The target was a methyltransferase type 11 domain-containing protein from Euryarchaeota, and the sequence used may be a single domain of it. The binder was a minibinder of 92 residues, built from helices, short strands and connecting loops.

Target sequence: MFILRDIGFRNLLGVDPFIERDIVDNGVTILKRTIHELPGTQKFNLIMFHHSFEHLPDQLETLKKAKQLLADNGTILIRMPVKSDEIWKKYGVNWVQIDAPRHVIVHTVRSFEILSEKAGLKINKIIFDSTAFQFWGSELYKRGIPLEIGRRNLKKYFSYKQIKKWEKVAKELNKAQSGDQAIFYLKKR

Starting binder sequence: DLRRVLREEFGFTEAEQEAMIRLIKRVRDRPPGEPVRILLVFNADPSKLRRLARLLRSYGVSARPDEDGDGGILYISSSDLSPEERERRRRQ

Computed backbone of the complex, before any changes:
Amino acid sequence: MFILRDIGFRNLLGVDPFIERDIVDNGVTILKRTIHELPGTQKFNLIMFHHSFEHLPDQLETLKKAKQLLADNGTILIRMPVKSDEIWKKYGVNWVQIDAPRHVIVHTVRSFEILSEKAGLKINKIIFDSTAFQFWGSELYKRGIPLEIGRRNLKKYFSYKQIKKWEKVAKELNKAQSGDQAIFYLKKR
Amino acid sequence: DLRRVLREEFGFTEAEQEAMIRLIKRVRDRPPGEPVRILLVFNADPSKLRRLARLLRSYGVSARPDEDGDGGILYISSSDLSPEERERRRRQ
């Protein structure tokens, strides 16, 4: 079971304000007309989810639909946050990709592997591409500073040297397969 | 420009911008034959998708947002343009 991650500070129902406004203004039809309403008559060589998969309801059915739309030698590419043991130990519920005031389900590599296999897909490749955001975003959450405000005034809260140090640490975490964001390359089984 | 829109409207890092540009150029330069079709799924409003599609078309690929769907989907494929039209756009 998945809960939409985008339960944001400005969310009236615990979902992303953008998604909530679209639901209200355009009704449920826009959300239900996502990938699920695409005709299966056209196949795609690449299906790319860029910071969008973690917001979608019913992720298993989304992957099954993506497989249906995928050409035989095609690839599904999903870029999204992942739960990292290193970042979880450091920040726990203050981890920026959880959006701590709200309930969000974010995958580990293992849980996404299981989900992918249930959809009849396999993970062909994983590239970790986390940034300093996992640190300064989470530090803002620890301080109760709204992310939008802290992002606009980042130098007010963190020195340039600290940000650069976090950039270096993020690169090391990526090499160690333990940053808080990854790109998943999926193939049909 | 494409990099600016990717960065400012879609949150792409510099590395992601480079990866997208490389992908688009490979689609543009694909030899005649079966089209390569790419489905992009974003969490973005229709106006951002239309702007991105316009910019991608200037790179010589066929790109259009799904106007009948959910507004988060962008279709990209190898162009149906003639070789002469592809060359003209490449010079830009």

Every structure and every effect on binding described here was computed by a prediction model, so the outcomes are reasonable guesses and not measurements.

The starting design had no dependable placement on the target. The model built the two chains but did not settle on how they fit together, so no contact in the starting complex could be trusted. Each mutant below was made from the working design, meaning the best design up to that point, and was compared with it.

## Mutant 1: Thr13Ala + Phe42Val + Ile73Met

By the model's reckoning, the Thr13Ala + Phe42Val + Ile73Met mutant was a stronger binder than the starting design, and it became the working design. Position 13 is in a loop, 42 in the first strand and 73 in the third strand. None had a reliable contact beforehand. Afterwards Met73 lay against the target's Arg33, Thr34 and Ile35, while Ala13 came only lightly near Arg79, Asp129 and Ile183, and Val42 near His50 and Ser52. Met73 made the most substantial of the new contacts, and its long, flexible, nonpolar side chain may have suited that mixed patch. The three replacements came together, however, so none can be given the credit.

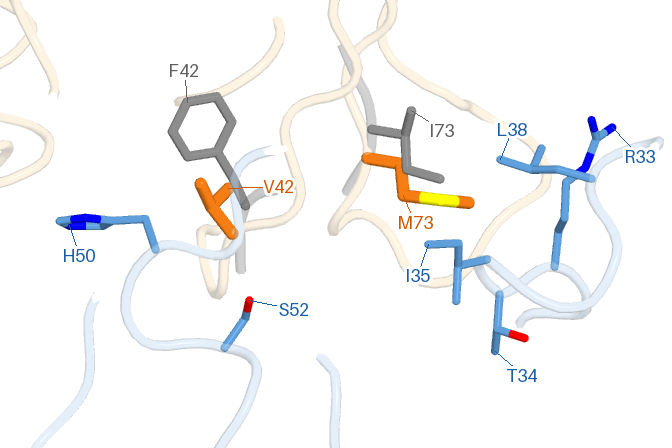
Close-up of Ile73Met and Phe42Val, with the old side chains in gray, the new ones in orange and the target's Arg33, Thr34, Ile35, Leu38, His50 and Ser52 in blue. In every panel, a dashed line is a polar contact in that particular model; only those that persist from model to model count as bonds in the text.

## Mutant 2: Val41Asp

Introducing Val41Asp into the binder was predicted to lower its affinity for the target sharply, and the working design stayed as it was. Val41 sits in the first strand. Its backbone paired with the backbone of the target's Met48 and His50 and also hydrogen-bonded to Ser52, while its side chain rested on Phe49. With Asp41 the model no longer gave a trustworthy placement, so there were no new contacts to read. A likely reason is that a negative charge is a poor replacement for a nonpolar side chain facing an aromatic ring.

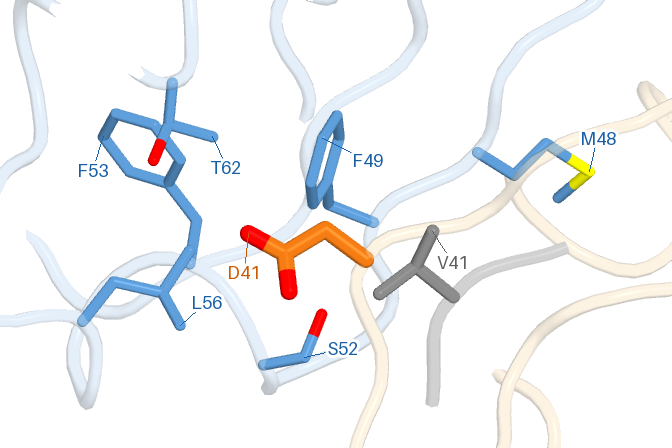
Close-up of Val41Asp, the variant laid onto the earlier design's pose, with the target's Met48, Phe49, Ser52, Phe53, Leu56 and Thr62.

## Mutant 3: Ile38Ala

Here's my read on Ile38Ala: probably a gain in affinity, and the replacement was carried forward. Residue 38 is also in the first strand, and both the old isoleucine and the new alanine lay against the target's Leu46. What changed was the pose, which shifted as a whole. The binder's Glu16 gained contact with His50, while Leu23 lost Leu46 and Val36 lost Asn45. The smaller side chain may have let the binder settle differently, though the contacts alone don't prove it.

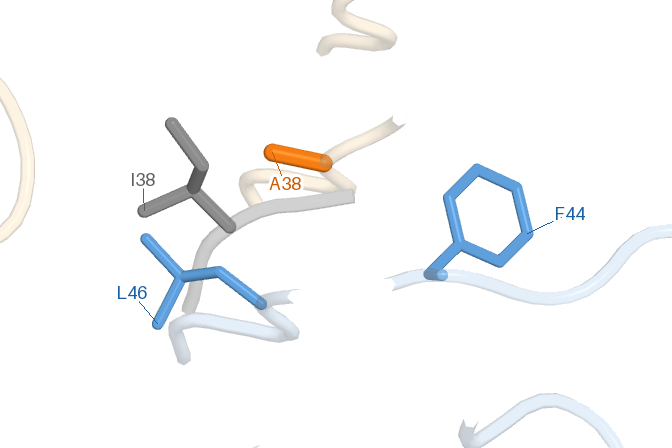
Close-up of Ile38Ala, the old binder laid onto the new pose, with the target's Phe44 and Leu46.

## Mutant 4: Ala44Met

By the model's reckoning, the Ala44Met mutant was a stronger binder than the working design, and it took over that role. Ala44, in the loop after the first strand, had no lasting contact with the target. Met44 gained only a light one with His50. Elsewhere, the backbone of Phe10 lost a hydrogen bond to His50, and Val42 lost its contact with the same residue. On this count the interface lost more than it gained, so the contacts don't explain the predicted improvement.

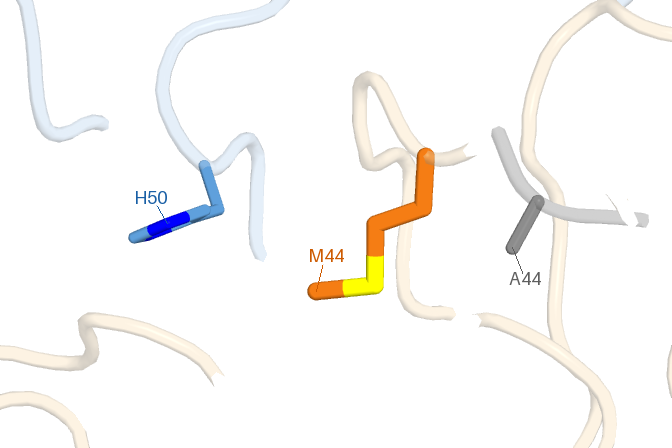
Close-up of Ala44Met, the old binder laid onto the new pose, with the target's His50.

## Mutant 5: Phe12His + Leu39Met + Val41Gln

Introducing Phe12His + Leu39Met + Val41Gln into the binder was expected to lower its affinity for the target by a wide margin, so the working design was kept. Phe12, in a loop, had rested on the target's Met48 and His50. Leu39, in the first strand, had reached Ile35, Leu38, Phe44 and Ile47 while its backbone paired with Leu46 and Met48. Val41 had kept its backbone pairing and its place on Phe49. With all three replaced, the model lost its hold on the pose. Two of the replacements put more polar groups where nonpolar ones had been, which may have contributed, but the trio can't be separated.

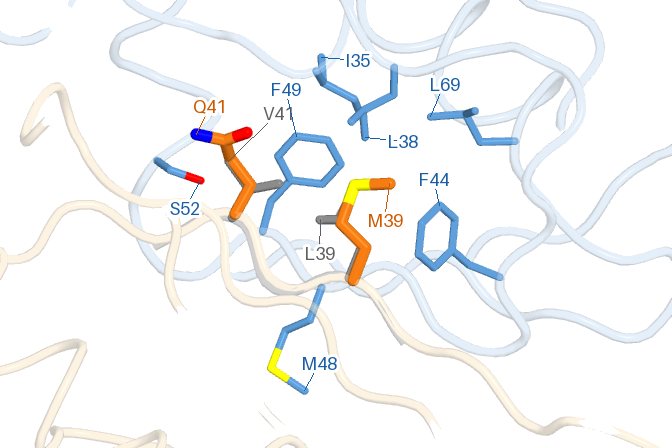
Close-up of Leu39Met and Val41Gln, the variant laid onto the earlier design's pose, with the target's Ile35, Leu38, Phe44, Met48, Phe49, Ser52 and Leu69.

## Mutant 6: Ala38Trp

Here's my read on Ala38Trp: probably a loss in affinity, and alanine stayed at position 38. Ala38 touched the target's Leu46; Trp38 touched both Leu46 and Met48. The pose shifted again. Leu23 regained Leu46 and Arg37 met Lys43, but Met73 lost Arg33, Thr34 and Ile35 together. The likely reason is size: a bulky ring system gained local contact while the binder gave up its hold at the third strand.

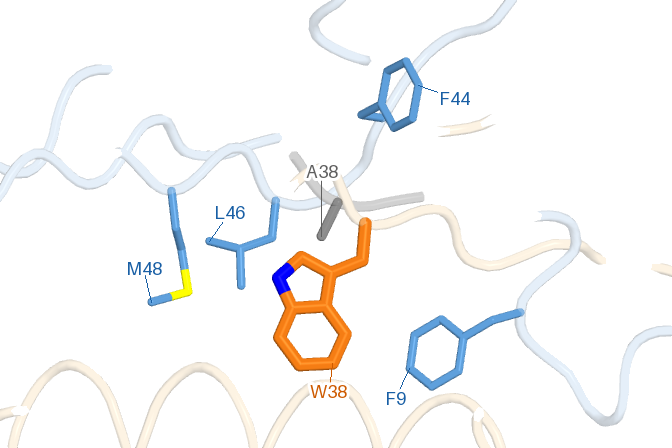
Close-up of Ala38Trp, the old binder laid onto the new pose, with the target's Phe9, Phe44, Leu46 and Met48.

## Mutant 7: Ile21Val + Asp68Ser + Gly71His

By the model's reckoning, the Ile21Val + Asp68Ser + Gly71His mutant was a stronger binder than the working design, and all three replacements were carried forward. Residue 21, in the second helix, had no steady contact with the target before or after. Positions 68 and 71 are in the loop leading to the third strand, and both had been idle. Ser68 now used its side chain to hydrogen-bond to the backbone of Arg33, and His71 lay against Ser52 and His55. Asn43 also gained backbone pairing with His50. The new loop contacts plausibly helped, but no single replacement was isolated.

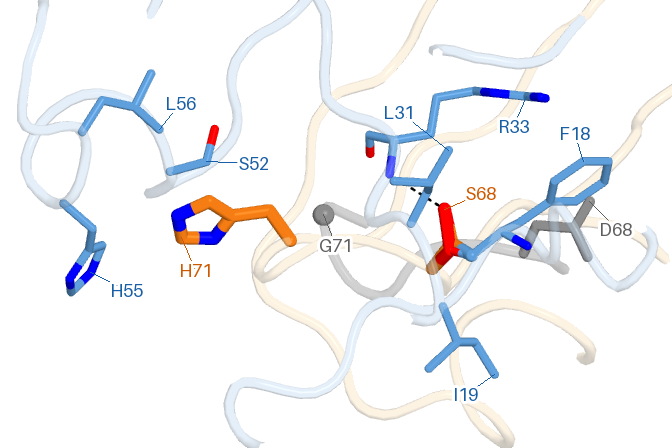
Close-up of Asp68Ser and Gly71His, with the target's Phe18, Ile19, Leu31, Arg33, Ser52, His55 and Leu56.

## Mutant 8: Met20Leu + Val36Phe + Val41Asp

Introducing Met20Leu + Val36Phe + Val41Asp into the binder was predicted to lower its affinity for the target severely, and the working design stood. Leu20, in the second helix, kept Met20's contact with the target's Met48. Phe36, in the loop before the first strand, met Asn45 more fully than Val36 had. Asp41 kept all of Val41's contacts and added a side-chain hydrogen bond to Ser52. Asn43 gained contacts with His51, while Ala15 lost Ile183 and Arg26 lost Asn45. The charge at position 41, still set against Phe49, is a plausible burden, but the three replacements came together.

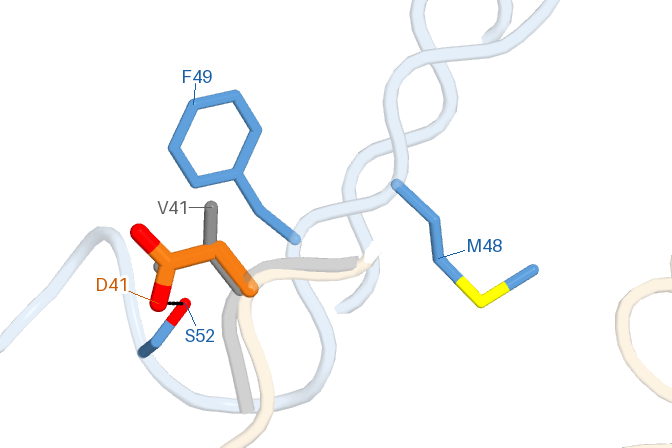
Close-up of Val41Asp, with the target's Met48, Phe49 and Ser52.

## Mutant 9: Glu16Ile

Here's my read on Glu16Ile: probably a loss in affinity, so glutamate was retained. Glu16, in the second helix, lay against the target's Met48, His50 and Arg79, with a hydrogen bond to His50 and a salt bridge to Arg79. Ile16 kept Met48 and His50 and reached Ile183, but it could form neither polar link. Small contacts were traded elsewhere, including the loss of Asp66 against Arg33. The simplest inference is that losing a negative charge opposite Arg79 cost more than the added nonpolar contact returned.

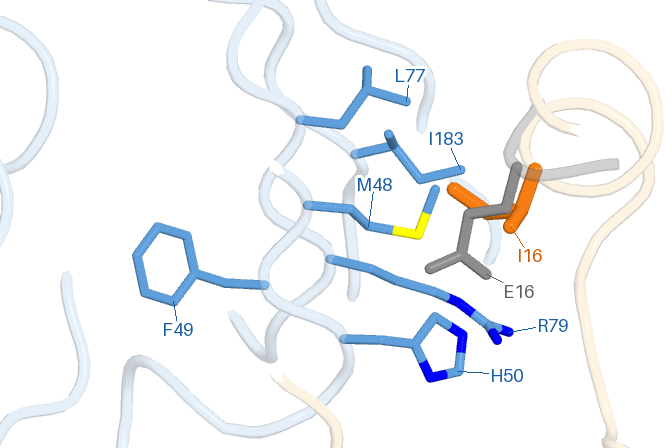
Close-up of Glu16Ile, with the target's Met48, Phe49, His50, Leu77, Arg79 and Ile183.

## Mutant 10: Val61Ile

By the model's reckoning, the Val61Ile mutant was a weaker binder than the working design, which was left unchanged. Residue 61 is in a loop and had no steady contact with the target as valine or as isoleucine. The pose nevertheless shifted, and the binder's Asp70 lost its salt bridge with Lys32. That loss fits the prediction, but the contacts don't show how one extra carbon away from the interface would cause it.

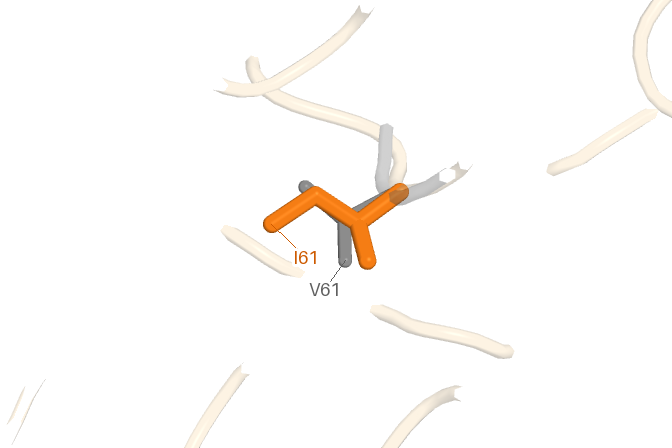
Close-up of Val61Ile, the old binder laid onto the new pose, with no target residue close enough to be drawn.

## Mutant 11: Val41Asp

Introducing Val41Asp into the current working design was predicted to lower its affinity for the target, and valine was kept. This time the binder held its place. Asp41 preserved the backbone pairing with Met48 and His50, the contact with Phe49 and the backbone hydrogen bond to Ser52, and its side chain added another bond to Ser52. Asn43 gained His51 and Ala15 gained Tyr185, while Met73 lost Arg33. More contacts did not mean a better prediction. The probable reason is again a charge resting on an aromatic side chain.

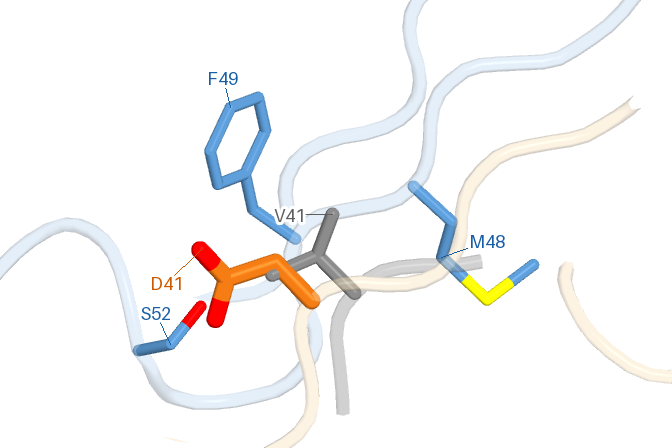
Close-up of Val41Asp in the later working design, with the target's Met48, Phe49 and Ser52.

## Mutant 12: Val5Arg + Val41Asp + Arg51Ala

Here's my read on Val5Arg + Val41Asp + Arg51Ala: probably a loss in affinity, with nothing carried forward. Positions 5 and 51, in the first and third helices, had no steady contact with the target before or after. Asp41 behaved as it had alone, keeping valine's contacts and adding the side-chain bond to Ser52. Around it, Ser68 lost the backbone of Arg33, Asp70 lost Lys32 and Met73 lost Arg33. Asp41 alone had also been predicted to weaken binding, so it may account for part of this result; the shares of the other two are unknown.

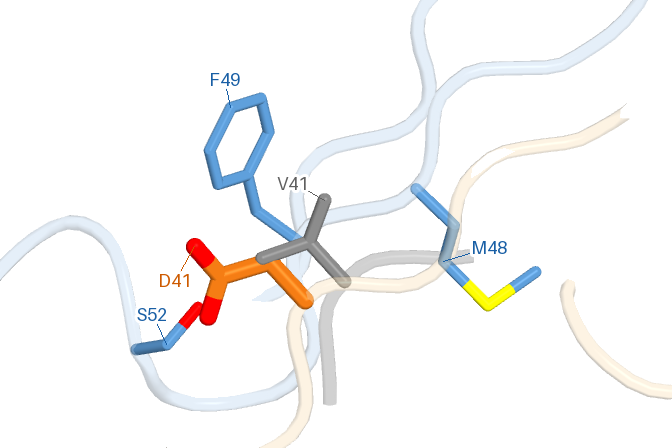
Close-up of Val41Asp from the triple mutant, with the target's Met48, Phe49 and Ser52.

## Mutant 13: Phe10His + Ala38Gly + Leu39Phe

By the model's reckoning, the Phe10His + Ala38Gly + Leu39Phe mutant was a weaker binder than the working design, which remained in place. Residue 10, at the end of the first helix, made only a slight contact with the target's His50 either way. Gly38 had a looser touch on Leu46 than Ala38 did, and grazed Phe44. Phe39 kept all of Leu39's contacts and added Leu69. Leu23 and Val36 also gained contacts. The tally looked favorable, so the contacts don't explain the loss, and the three replacements can't be told apart.

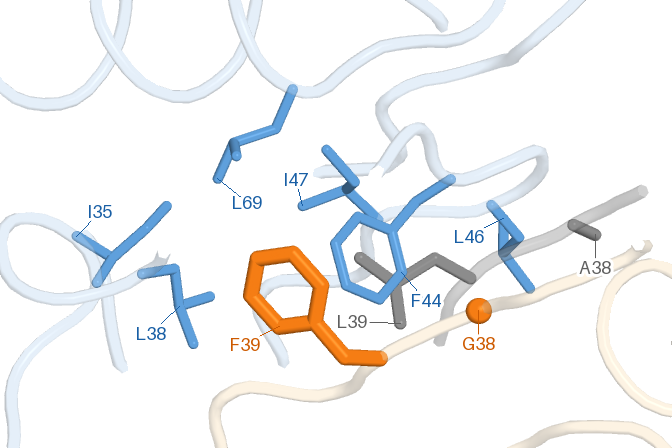
Close-up of Leu39Phe and Ala38Gly, with the target's Ile35, Leu38, Phe44, Leu46, Ile47 and Leu69.

## Mutant 14: Ala13Ser + Leu39Ile + Val41Thr

Introducing Ala13Ser + Leu39Ile + Val41Thr into the binder was predicted to lower its affinity for the target greatly, and the working design was kept. Ser13 still lay against Arg79. Ile39 kept its backbone pairing and most of its neighbors but lost Ile47. Thr41 kept every contact Val41 had made. Farther off, Ser68 lost its bond to the backbone of Arg33, and Met73 lost Arg33 too. Added polarity at position 41 may have hurt, but the group hides each replacement's share.

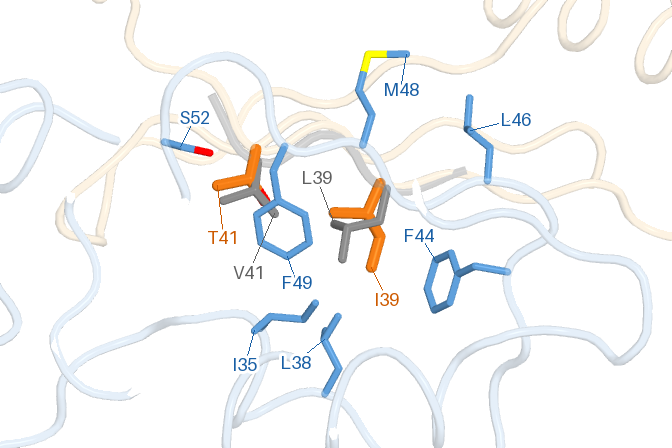
Close-up of Leu39Ile and Val41Thr, with the target's Ile35, Leu38, Phe44, Leu46, Met48, Phe49 and Ser52.

## Mutant 15: Phe12Ser

Here's my read on Phe12Ser: probably a large loss in affinity, and phenylalanine stayed. Phe12 rested firmly on the target's His50, whereas Ser12 made only faint contact with His50 and Arg79. The backbone of Phe10 gained a hydrogen bond to His50, but Asn43 lost its backbone pairing there and Ala15 lost Ile183. A small polar side chain probably could not replace the broad aromatic surface that had covered His50.

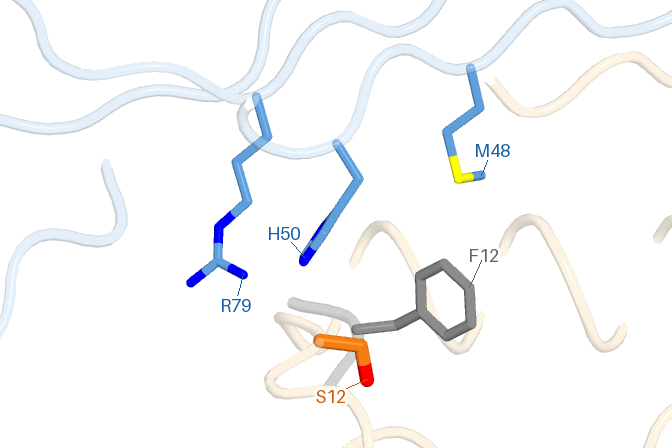
Close-up of Phe12Ser, with the target's Met48, His50 and Arg79.

## Mutant 16: Tyr75His

By the model's reckoning, the Tyr75His mutant was a weaker binder than the working design, so tyrosine was kept. Residue 75 is in the third strand, and both side chains lay against the target's Leu38. The differences were elsewhere: Val36 gained Asn45, while Asn43 lost its pairing with His50, Asp70 its salt bridge with Lys32 and Met73 its contact with Arg33. Histidine is smaller and more polar than tyrosine, which may suit Leu38 less well.

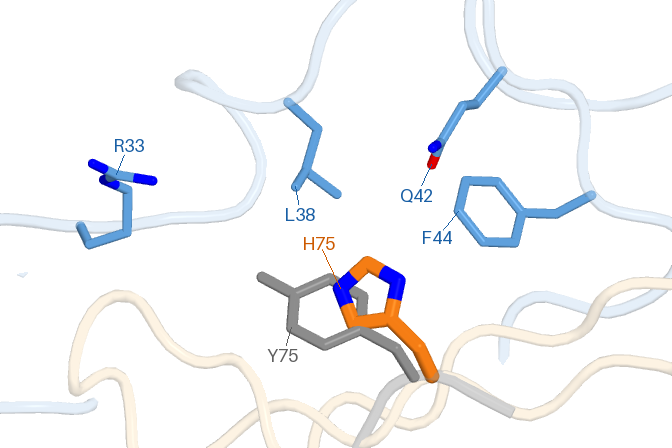
Close-up of Tyr75His, with the target's Arg33, Leu38, Gln42 and Phe44.

## Mutant 17: Phe10Trp

Introducing Phe10Trp into the binder was predicted to keep its affinity for the target about the same, and the working design was not replaced. Phe10 had only grazed His50. In the mutant, the backbone of Trp10 hydrogen-bonded to His50, but Asn43 lost its own backbone pairing with that residue, and His71 exchanged Ser52 for Leu56. These gains and losses may roughly have cancelled out.

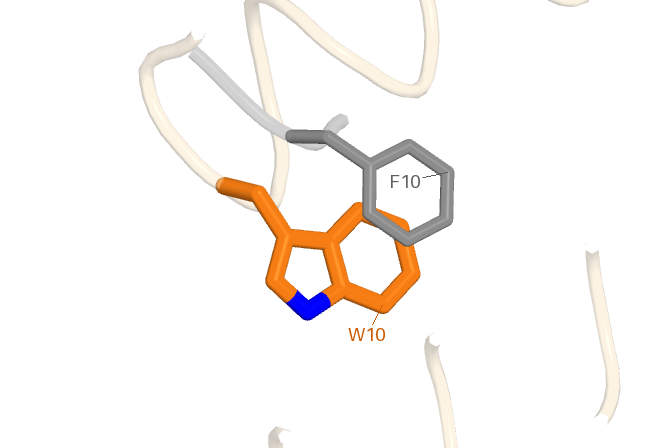
Close-up of Phe10Trp, with no target residue close enough to be drawn.

## The best design and what the target wants

The best design was the one formed at mutant 7. It carried Thr13Ala, Ile21Val, Ile38Ala, Phe42Val, Ala44Met, Asp68Ser, Gly71His and Ile73Met, and it was predicted to bind far better than the starting design, this time with a confident placement.

Final binder sequence: DLRRVLREEFGFAEAEQEAMVRLIKRVRDRPPGEPVRALLVVNMDPSKLRRLARLLRSYGVSARPDESGDHGMLYISSSDLSPEERERRRRQ

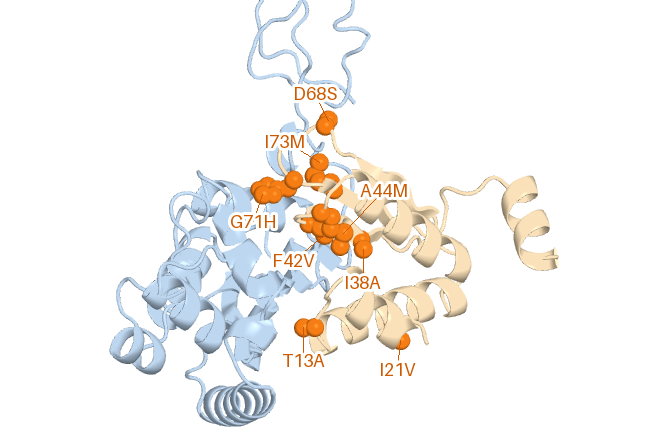
The whole final complex, with the target in pale blue, the binder in pale orange and the side chains that differ from the start shown as orange spheres.

The predictions favor a binder whose first strand pairs along the target's strand from Leu46 to His50. At position 41 they favor a nonpolar side chain against Phe49. Aspartate alone was predicted to be worse in two different working designs, even when it gained a bond to Ser52, and glutamine and threonine appeared only in losing groups. Position 39 seems to want leucine, though methionine, phenylalanine and isoleucine were never tried there alone. Position 38 favors small alanine over isoleucine or tryptophan; glycine may go too far, but it was tried only in company.

Around that strand, position 12 calls for a broad aromatic side chain over His50, and serine is best avoided. Position 16 calls for an acid that can engage Arg79 and His50. Tyrosine is favored over histidine at position 75, beside Leu38. Methionine at 44 and valine at 61 were also favored, for reasons the contacts leave open, while position 10 accepted phenylalanine or tryptophan equally.

The target's Arg33 and Lys32 face the binder's Asp66 and Asp70, whose negative charges match them well, although neither aspartate was itself replaced. Ser68, His71 and Met73 add plausible contacts nearby, but each arrived with other replacements, so their separate value is unproven. The broader lesson is to match charge to charge and nonpolar to nonpolar, and not to trust a longer list of contacts by itself.